Scientist: The site on this Sel1 repeat family protein from Alphaproteobacteria mixes aromatic rings with lysines and arginines, so a binder has to deal with both greasy surface and positive charge. We start from a 67-residue minibinder with two helices.

Target: MKFLALITVLFILPAHPGIARNHTYVHEELSKSEQHYKIATRAYRTGDYATALMYLRSLAKQNHKKAQGTLGWMYEAGKGVQRDYIMAFVWYDVAVANGHKKAHRNRNSAESKLDEDELKKAQALSKRCLEKPANCPEYSD

Starting binder: SEEELDKILDAISARLATQVKAIYKRLRQIAAEGPEGGHAEEAAALEARLAELEAQQDVVFLISELS

Structure prediction before any mutation:
Amino acid sequence: MKFLALITVLFILPAHPGIARNHTYVHEELSKSEQHYKIATRAYRTGDYATALMYLRSLAKQNHKKAQGTLGWMYEAGKGVQRDYIMAFVWYDVAVANGHKKAHRNRNSAESKLDEDELKKAQALSKRCLEKPANCPEYSD
Amino acid sequence: SEEELDKILDAISARLATQVKAIYKRLRQIAAEGPEGGHAEEAAALEARLAELEAQQDVVFLISELS
Repeated sequence: MKFLALITVLFILPAHPGIARNHTYVHEELSKSEQHYKIATRAYRTGDYATALMYLRSLAKQNHKKAQGTLGWMYEAGKGVQRDYIMAFVWYDVAVANGHKKAHRNRNSAESKLDEDELKKAQALSKRCLEKPANCPEYSD
Repeated sequence: SEEELDKILDAISARLATQVKAIYKRLRQIAAEGPEGGHAEEAAALEARLAELEAQQDVVFLISELS
């Protein structure tokens, strides 16, 4: 929808200088990772959690900070995957460390659902996943 | 403004997390007591309330992260 709106604005405004005629704006392409993230969020919004999970896991392992946050939420809410508050904490913590500051409120939420032993496990696993997101496991056990 | 929305979402998220934390604590206590504890109706009510709160958390997430 936004892609079509951008194209429509281009064709409507050949004589309208200033608003939609910034060449950088018109010719800027989404990176491949941002295209995949939009696919994942659309799939999530339509309830296709299998598709969302597939894209989000790939993006999270490639260190995409918003995908890391959304993946954490899928584990916390049990969307398309068995609910796992340890993995939720891990991916939120990785996202926060990667600069996605909004994920801190979800990290605190996931933390509040862990007992002391589970929190220690989540913190240790998070450290391992921060070092190499590509090797982060799919399950806390 | 966007700053005001973020403050509102943070406050709502914090309040939801506090309520959810209390429910999980109680559900863990009930689970530790086992079936002889006689808390089946309480556990069912807590699980229903938890589902309502988690649906609100999902809405907060969608507004802030996926819009």

Colleague: The structures and binding effects are all computed rather than measured, and may be mistaken. Each variant is built on the incumbent, the best design so far, and compared with it.

Scientist: True or false: R28N+E65R makes a weaker binder.

Colleague: True, it is predicted to be far weaker. On binder helix 1, Arg28 only grazes the target, while on helix 2, Glu65 hydrogen-bonds to target His100 and rests against Lys102. The variant has no reliable modelled position. Reversing a charge beside a lysine could cause repulsion, but neither mutation is tested alone.

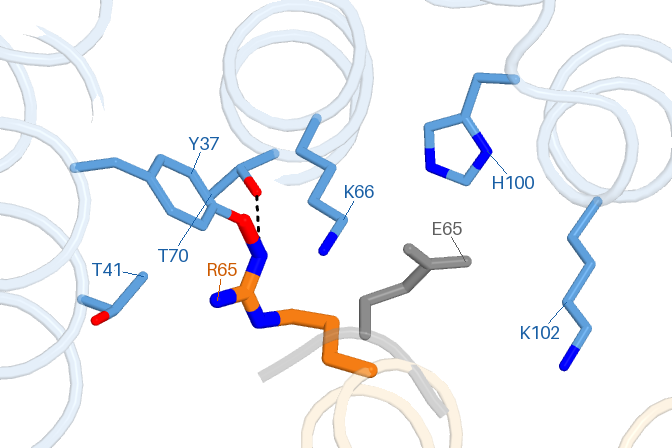
E65R near target His100 and Lys102, with the old side chain gray, the new one orange and target residues blue. Only one of the repeated predictions is pictured each time, with dashes for its possible hydrogen bonds; only those that persist from model to model count as bonds in the text.

Scientist: Does D10L+E65I+L66Y still hold onto the target as well as before?

Colleague: No, it is expected to hold less well. Binder Asp10 gives up the charge that pairs with target Arg105, and Glu65 the group that bonds to target His100. Leu66, in the binder's terminal loop, starts against target Thr41 and Tyr44. Where the replacements sit is uncertain.

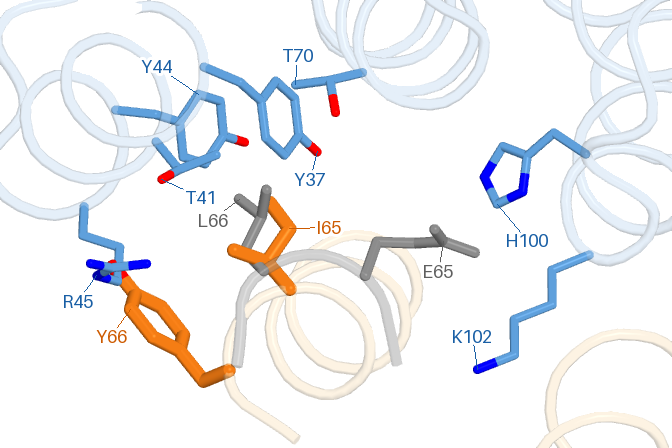
L66Y+E65I laid onto the earlier pose, near target Thr41, Tyr44, His100 and Lys102.

Scientist: L9I+R28L+D58G: keep or toss, binding-wise?

Colleague: Toss; predicted binding worsens. Binder Leu9 and Arg28 make only glancing contacts, whereas Asp58 on helix 2 hydrogen-bonds to target Tyr44 and Trp73. Glycine removes that side chain, but the variant cannot be placed reliably, so the cause stays open.

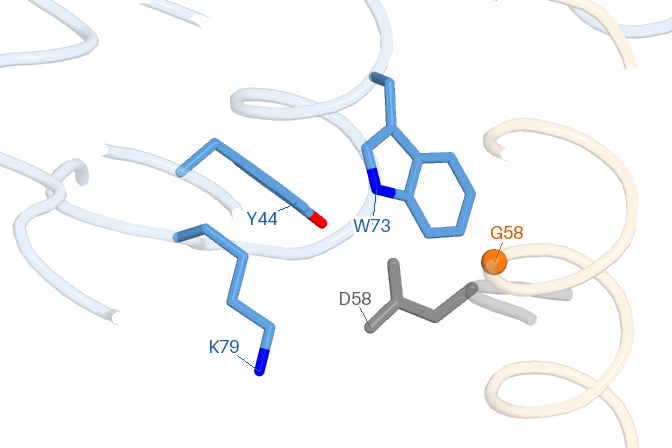
D58G beside target Tyr44, Trp73 and Lys79.

Scientist: Would L66K outcompete the incumbent for the target?

Colleague: Yes, it is predicted to, and it becomes the incumbent. Binder Leu66 lies against target Thr41 and Tyr44, while the lysine finds no lasting partner. However, neighbouring binder Ser67 gains hydrogen bonds to target Lys102, so the benefit may come from a rearranged tail.

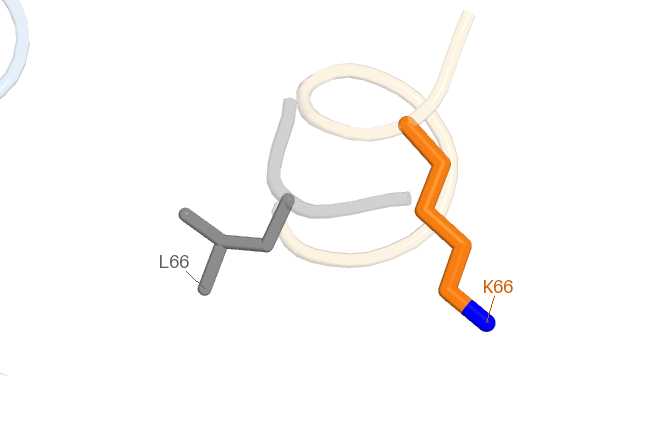
L66K with the old binder laid onto the new pose and no target residue close enough to draw.

Scientist: True or false: S13D+E65T weakens binding.

Colleague: True, the predicted loss is large. Binder Ser13, on helix 1, touches target Arg105, and binder Glu65 now only brushes target His100 and Asn106. An acid near arginine sounds attractive, but no dependable pose emerges to explain what either mutation does.

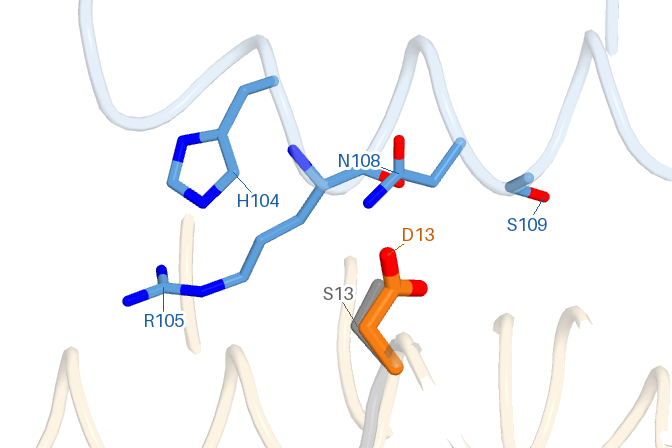
S13D laid onto the earlier pose, near target His104, Arg105, Asn108 and Ser109.

Scientist: Does Y24F+D58A+L62Y hold on as well as the incumbent?

Colleague: Yes, and far better in the prediction, so all three carry forward. On binder helix 1, Tyr24 touches target Lys113, and Phe24 meets both Lys113 and Tyr85. Binder Ala58 keeps the contact with target Trp73, while position 62 has no steady partner before or after. Salt bridges also form from binder Asp6 to target Lys102 and from binder Glu54 to target Lys113. Shedding a hydroxyl and a charge may make these surfaces easier to bury, though no single mutation can take the credit.

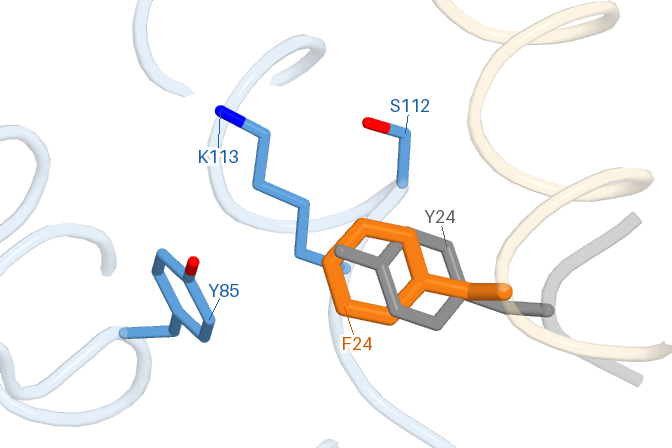
Y24F beside target Tyr85, Ser112 and Lys113.

Scientist: Keep or toss L9V+A17S+F61M?

Colleague: Toss; computed binding is much worse. Binder Val9 still touches target Arg105, and binder Ser17 adds a hydrogen bond to the backbone of target Asn108. On helix 2, Met61 retains target Trp73 and Asn106 but trades Thr70 for Ser109, and binder Glu65 loses target His100. A flexible chain may replace a flat ring poorly, though the other mutations could contribute.

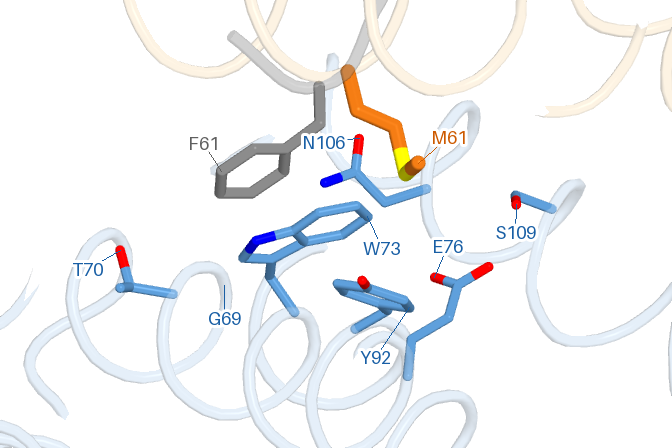
F61M among target Thr70, Trp73, Asn106 and Ser109.

Scientist: Would S64Q+S67W beat the incumbent to the target?

Colleague: Plausibly yes; predicted binding improves, and both mutations stay. Near the end of binder helix 2, Gln64 keeps serine's hydrogen bond to target Arg105, adds one to Asn106 and leans on Lys102. Binder Trp67 leaves serine's partner, Lys102, to lie against target Thr41, Tyr44 and Thr70. Longer reach and a broad ring appear to outweigh some lost helix 1 contacts.

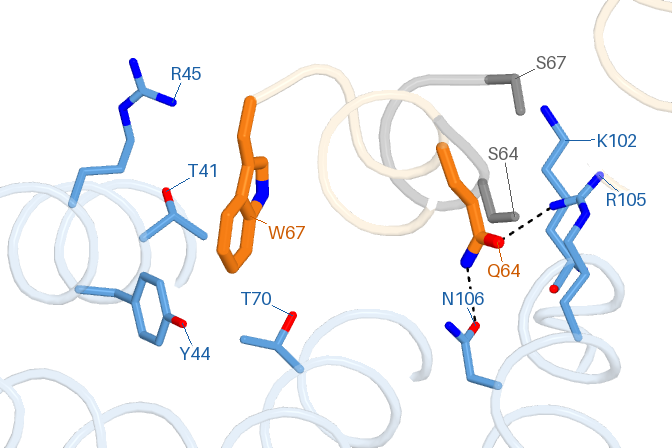
S64Q+S67W with target Thr41, Tyr44, Thr70, Lys102, Arg105 and Asn106.

Scientist: True or false: V60W+W67F loosens the binder's grip.

Colleague: True, the modelled grip is far weaker. Binder Val60 on helix 2 scarcely reaches target Arg105, and tryptophan makes fuller contact. Binder Phe67 keeps the same partners as Trp67, but binder Glu2 loses its salt bridge to target Lys102. Crowding at 60 or a smaller ring at 67 might be responsible.

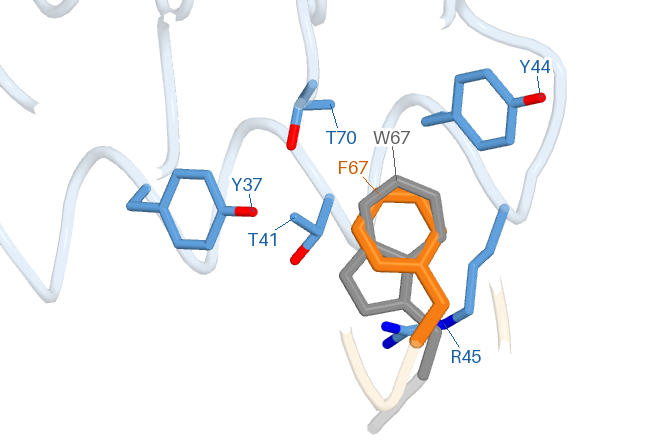
W67F near target Thr41, Tyr44 and Thr70.

Scientist: Does Y62F still hold the target as well?

Colleague: Yes, about as well by prediction, so the incumbent stays. Either ring at this helix 2 position rests against target Tyr44, suggesting that the binder's hydroxyl adds little.

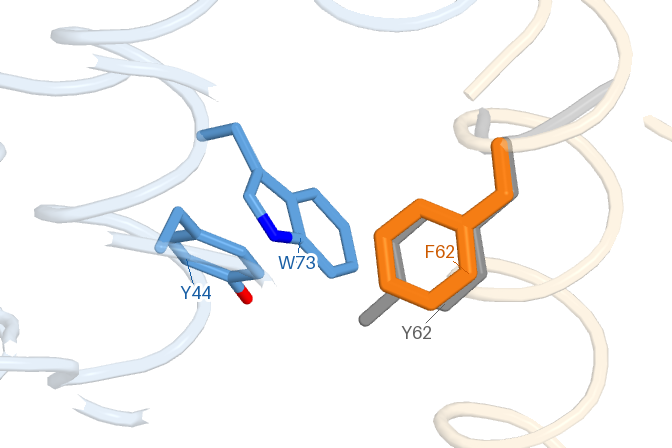
Y62F beside target Tyr44 and Trp73.

Scientist: And Y62F+W67S, keep or toss?

Colleague: Toss; binding is expected to worsen. Binder Phe62 touches target Tyr44 and Trp73, but binder Ser67 abandons target Thr41, Tyr44 and Thr70 for a hydrogen bond to Lys102. Since Y62F alone is about neutral, losing tryptophan's broad surface is the likely cost.

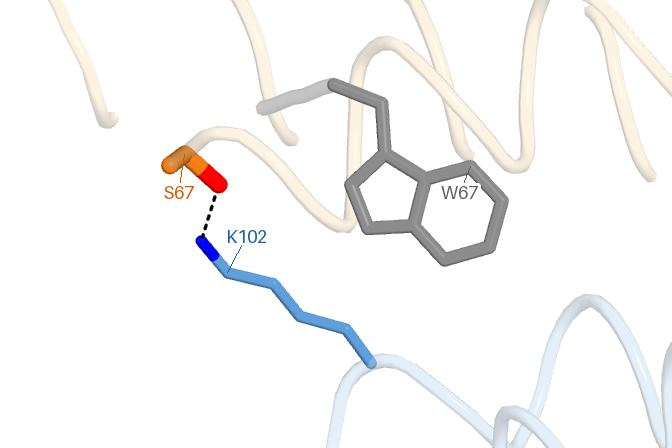
W67S near target Lys102, with the old binder laid onto the new pose.

Scientist: Would D6Y+W67Y outcompete the incumbent?

Colleague: No, it is predicted to lose by a wide margin. Binder Asp6 on helix 1 forms a salt bridge with target Arg105, whereas tyrosine hydrogen-bonds to target Lys102. Binder Tyr67 leaves the tryptophan's patch and makes a backbone hydrogen bond with that same lysine. The lost charge pair and the lost packing could both matter.

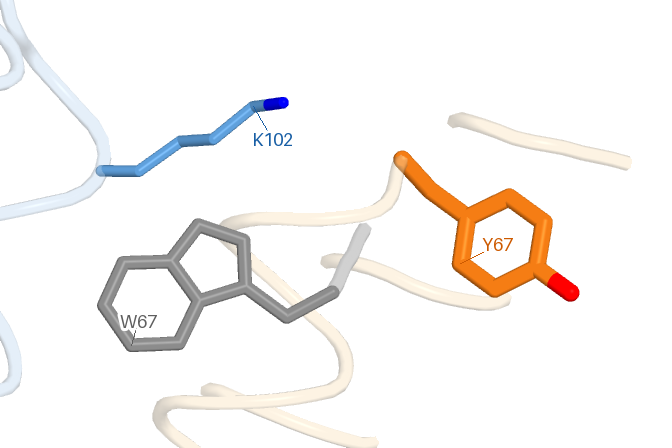
W67Y near target Lys102, with the old binder laid onto the new pose.

Scientist: True or false: A58G makes the binder weaker.

Colleague: False; its computed binding barely shifts, and Ala58 stays. Glycine nearly loses contact with target Trp73, while binder Glu54 gains a hydrogen bond to target Tyr85 and binder Phe61 reaches target Gly69. These gains may compensate, or the methyl group may matter little.

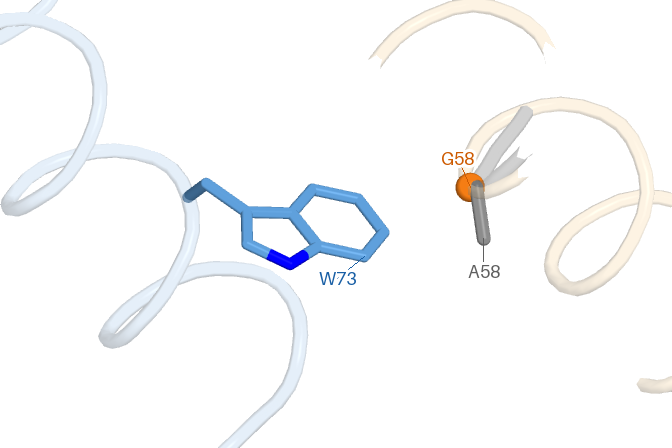
A58G beside target Trp73.

Scientist: Does D10E hold on as well as before?

Colleague: Yes, the predictions are about level, and Asp10 is retained. Both acids hydrogen-bond to target His104 and pair with Arg105, so the extra length seems tolerated when the charge is preserved.

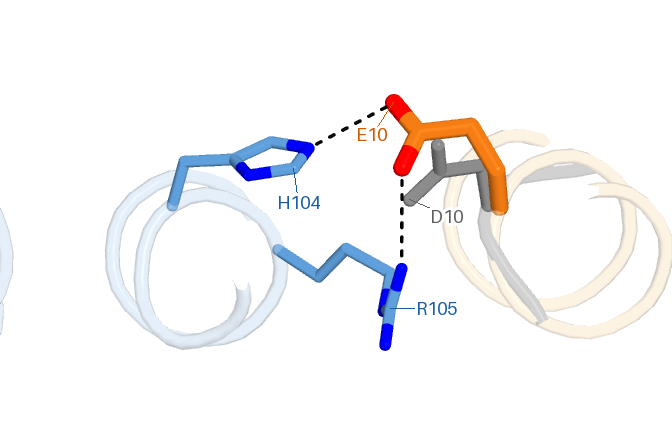
D10E beside target His104 and Arg105.

Scientist: D6E+D10E+F24Y: keep or toss?

Colleague: Toss; modelled binding declines. Both binder glutamates pair with target Arg105, Glu6 also pairs with target Lys102, and binder Tyr24 adds a hydrogen bond to target Tyr85. However, binder Glu2 and Leu9 lose contacts. D10E alone is about neutral, which points toward the other mutations or the combination; a new hydrogen bond need not repay the cost of stripping water from a hydroxyl.

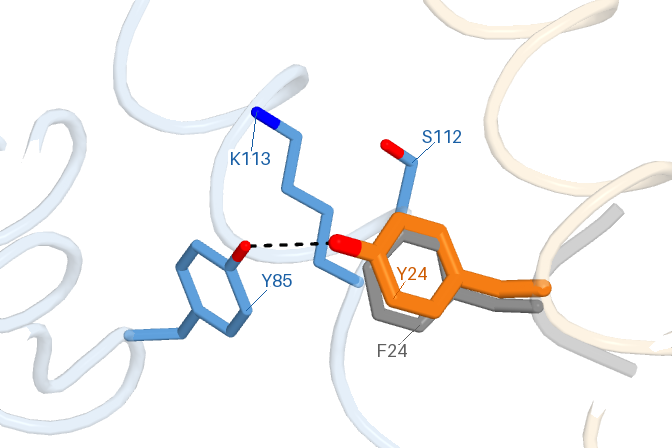
F24Y beside target Tyr85, Ser112 and Lys113.

Scientist: Would F24W+F61V win the target from the incumbent?

Colleague: No, it is expected to fall far behind. Binder Phe24 sits against target Tyr85 and Lys113, but tryptophan only skims Ser112 and Lys113. Binder Val61 still meets target Trp73 and Asn106, with a much smaller side chain, and binder Glu54 loses its salt bridge. Too much bulk at 24, too little at 61, or both could explain it.

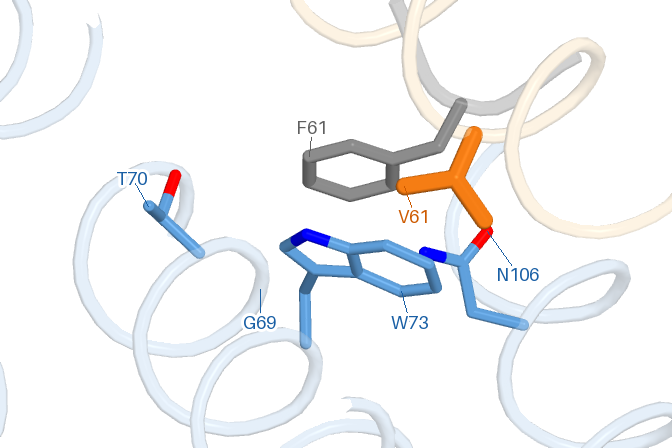
F61V among target Gly69, Thr70, Trp73 and Asn106.

Scientist: True or false: L9N+S13T weakens binding.

Colleague: True, predicted binding drops. Binder Leu9 and Ser13 both lie against target Arg105; Thr13 maintains contact, but Asn9 hardly does. Binder Glu2 also loses target Lys102, and binder Asp10 its bond to target His104. Leucine may suit the arginine's hydrocarbon stem better than a polar amide does, though its effect is not isolated.

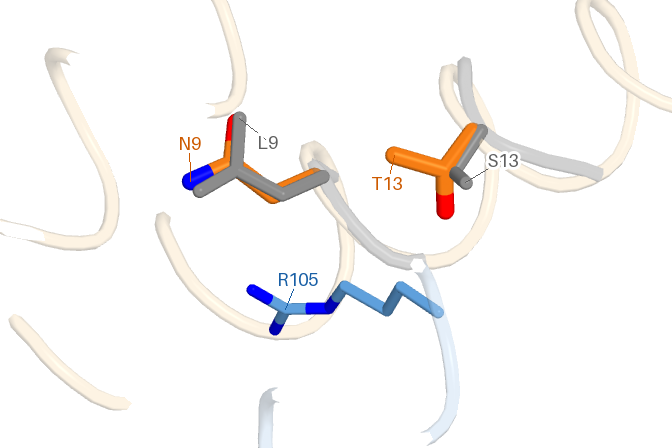
L9N+S13T beside target Arg105.

Scientist: Does V20Q hold the target as well as the incumbent does?

Colleague: Yes, about equally in the prediction, so Val20 stays. Either side chain on binder helix 1 touches target Lys113. Binder Glu54 switches its salt bridge from target Lys113 to Arg83, and binder Gln57 gains target Trp73 and Glu76, with no evident net benefit.

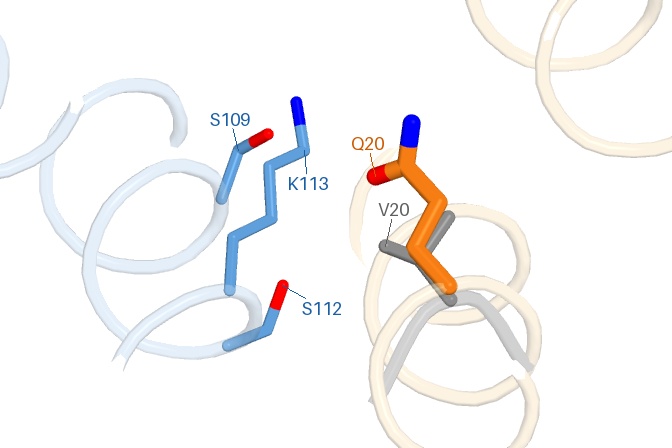
V20Q near target Ser109, Ser112 and Lys113.

Scientist: Which design comes out best overall?

Colleague: The one carrying Y24F+D58A+L62Y+S64Q+L66K+S67W. It is predicted to bind far better than the start, with a confidently modelled interface.

Final binder: SEEELDKILDAISARLATQVKAIFKRLRQIAAEGPEGGHAEEAAALEARLAELEAQQAVVFYIQEKW

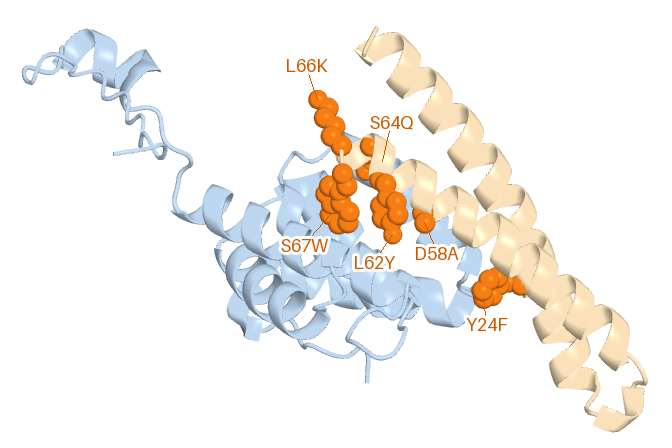
The whole final complex, with the target pale blue, the binder pale orange and side chains that differ from the start as orange spheres.

Scientist: So what does this target want from a binder?

Colleague: The predictions favor acids facing its basic residues, together with well-fitted rings. On helix 1, binder Glu2 pairs with target Lys102, while binder Asp6 and Asp10 pair with target Arg105, flanked by binder Leu9 and Ser13. On helix 2, Glu54 pairs with target Lys113, Gln64 bonds to target Arg105 and Asn106, and Glu65 to target His100.

The favored binder rings are Phe24 against target Tyr85 and Lys113, Phe61 against target Trp73, and Trp67 across target Thr41, Tyr44 and Thr70, with the clearest evidence for Trp67. At binder position 66, lysine is preferred to leucine, apparently indirectly. There is room for glutamate at 10, glutamine at 20, alanine or glycine at 58, and tyrosine or phenylalanine at 62.

The predictions discourage replacing the rings at 24, 61 and 67, removing the acids at 6, 10 and 65, adding bulk at 60, or making 9 polar. Most of those warnings rest on combined mutations, so they are less certain for any one position.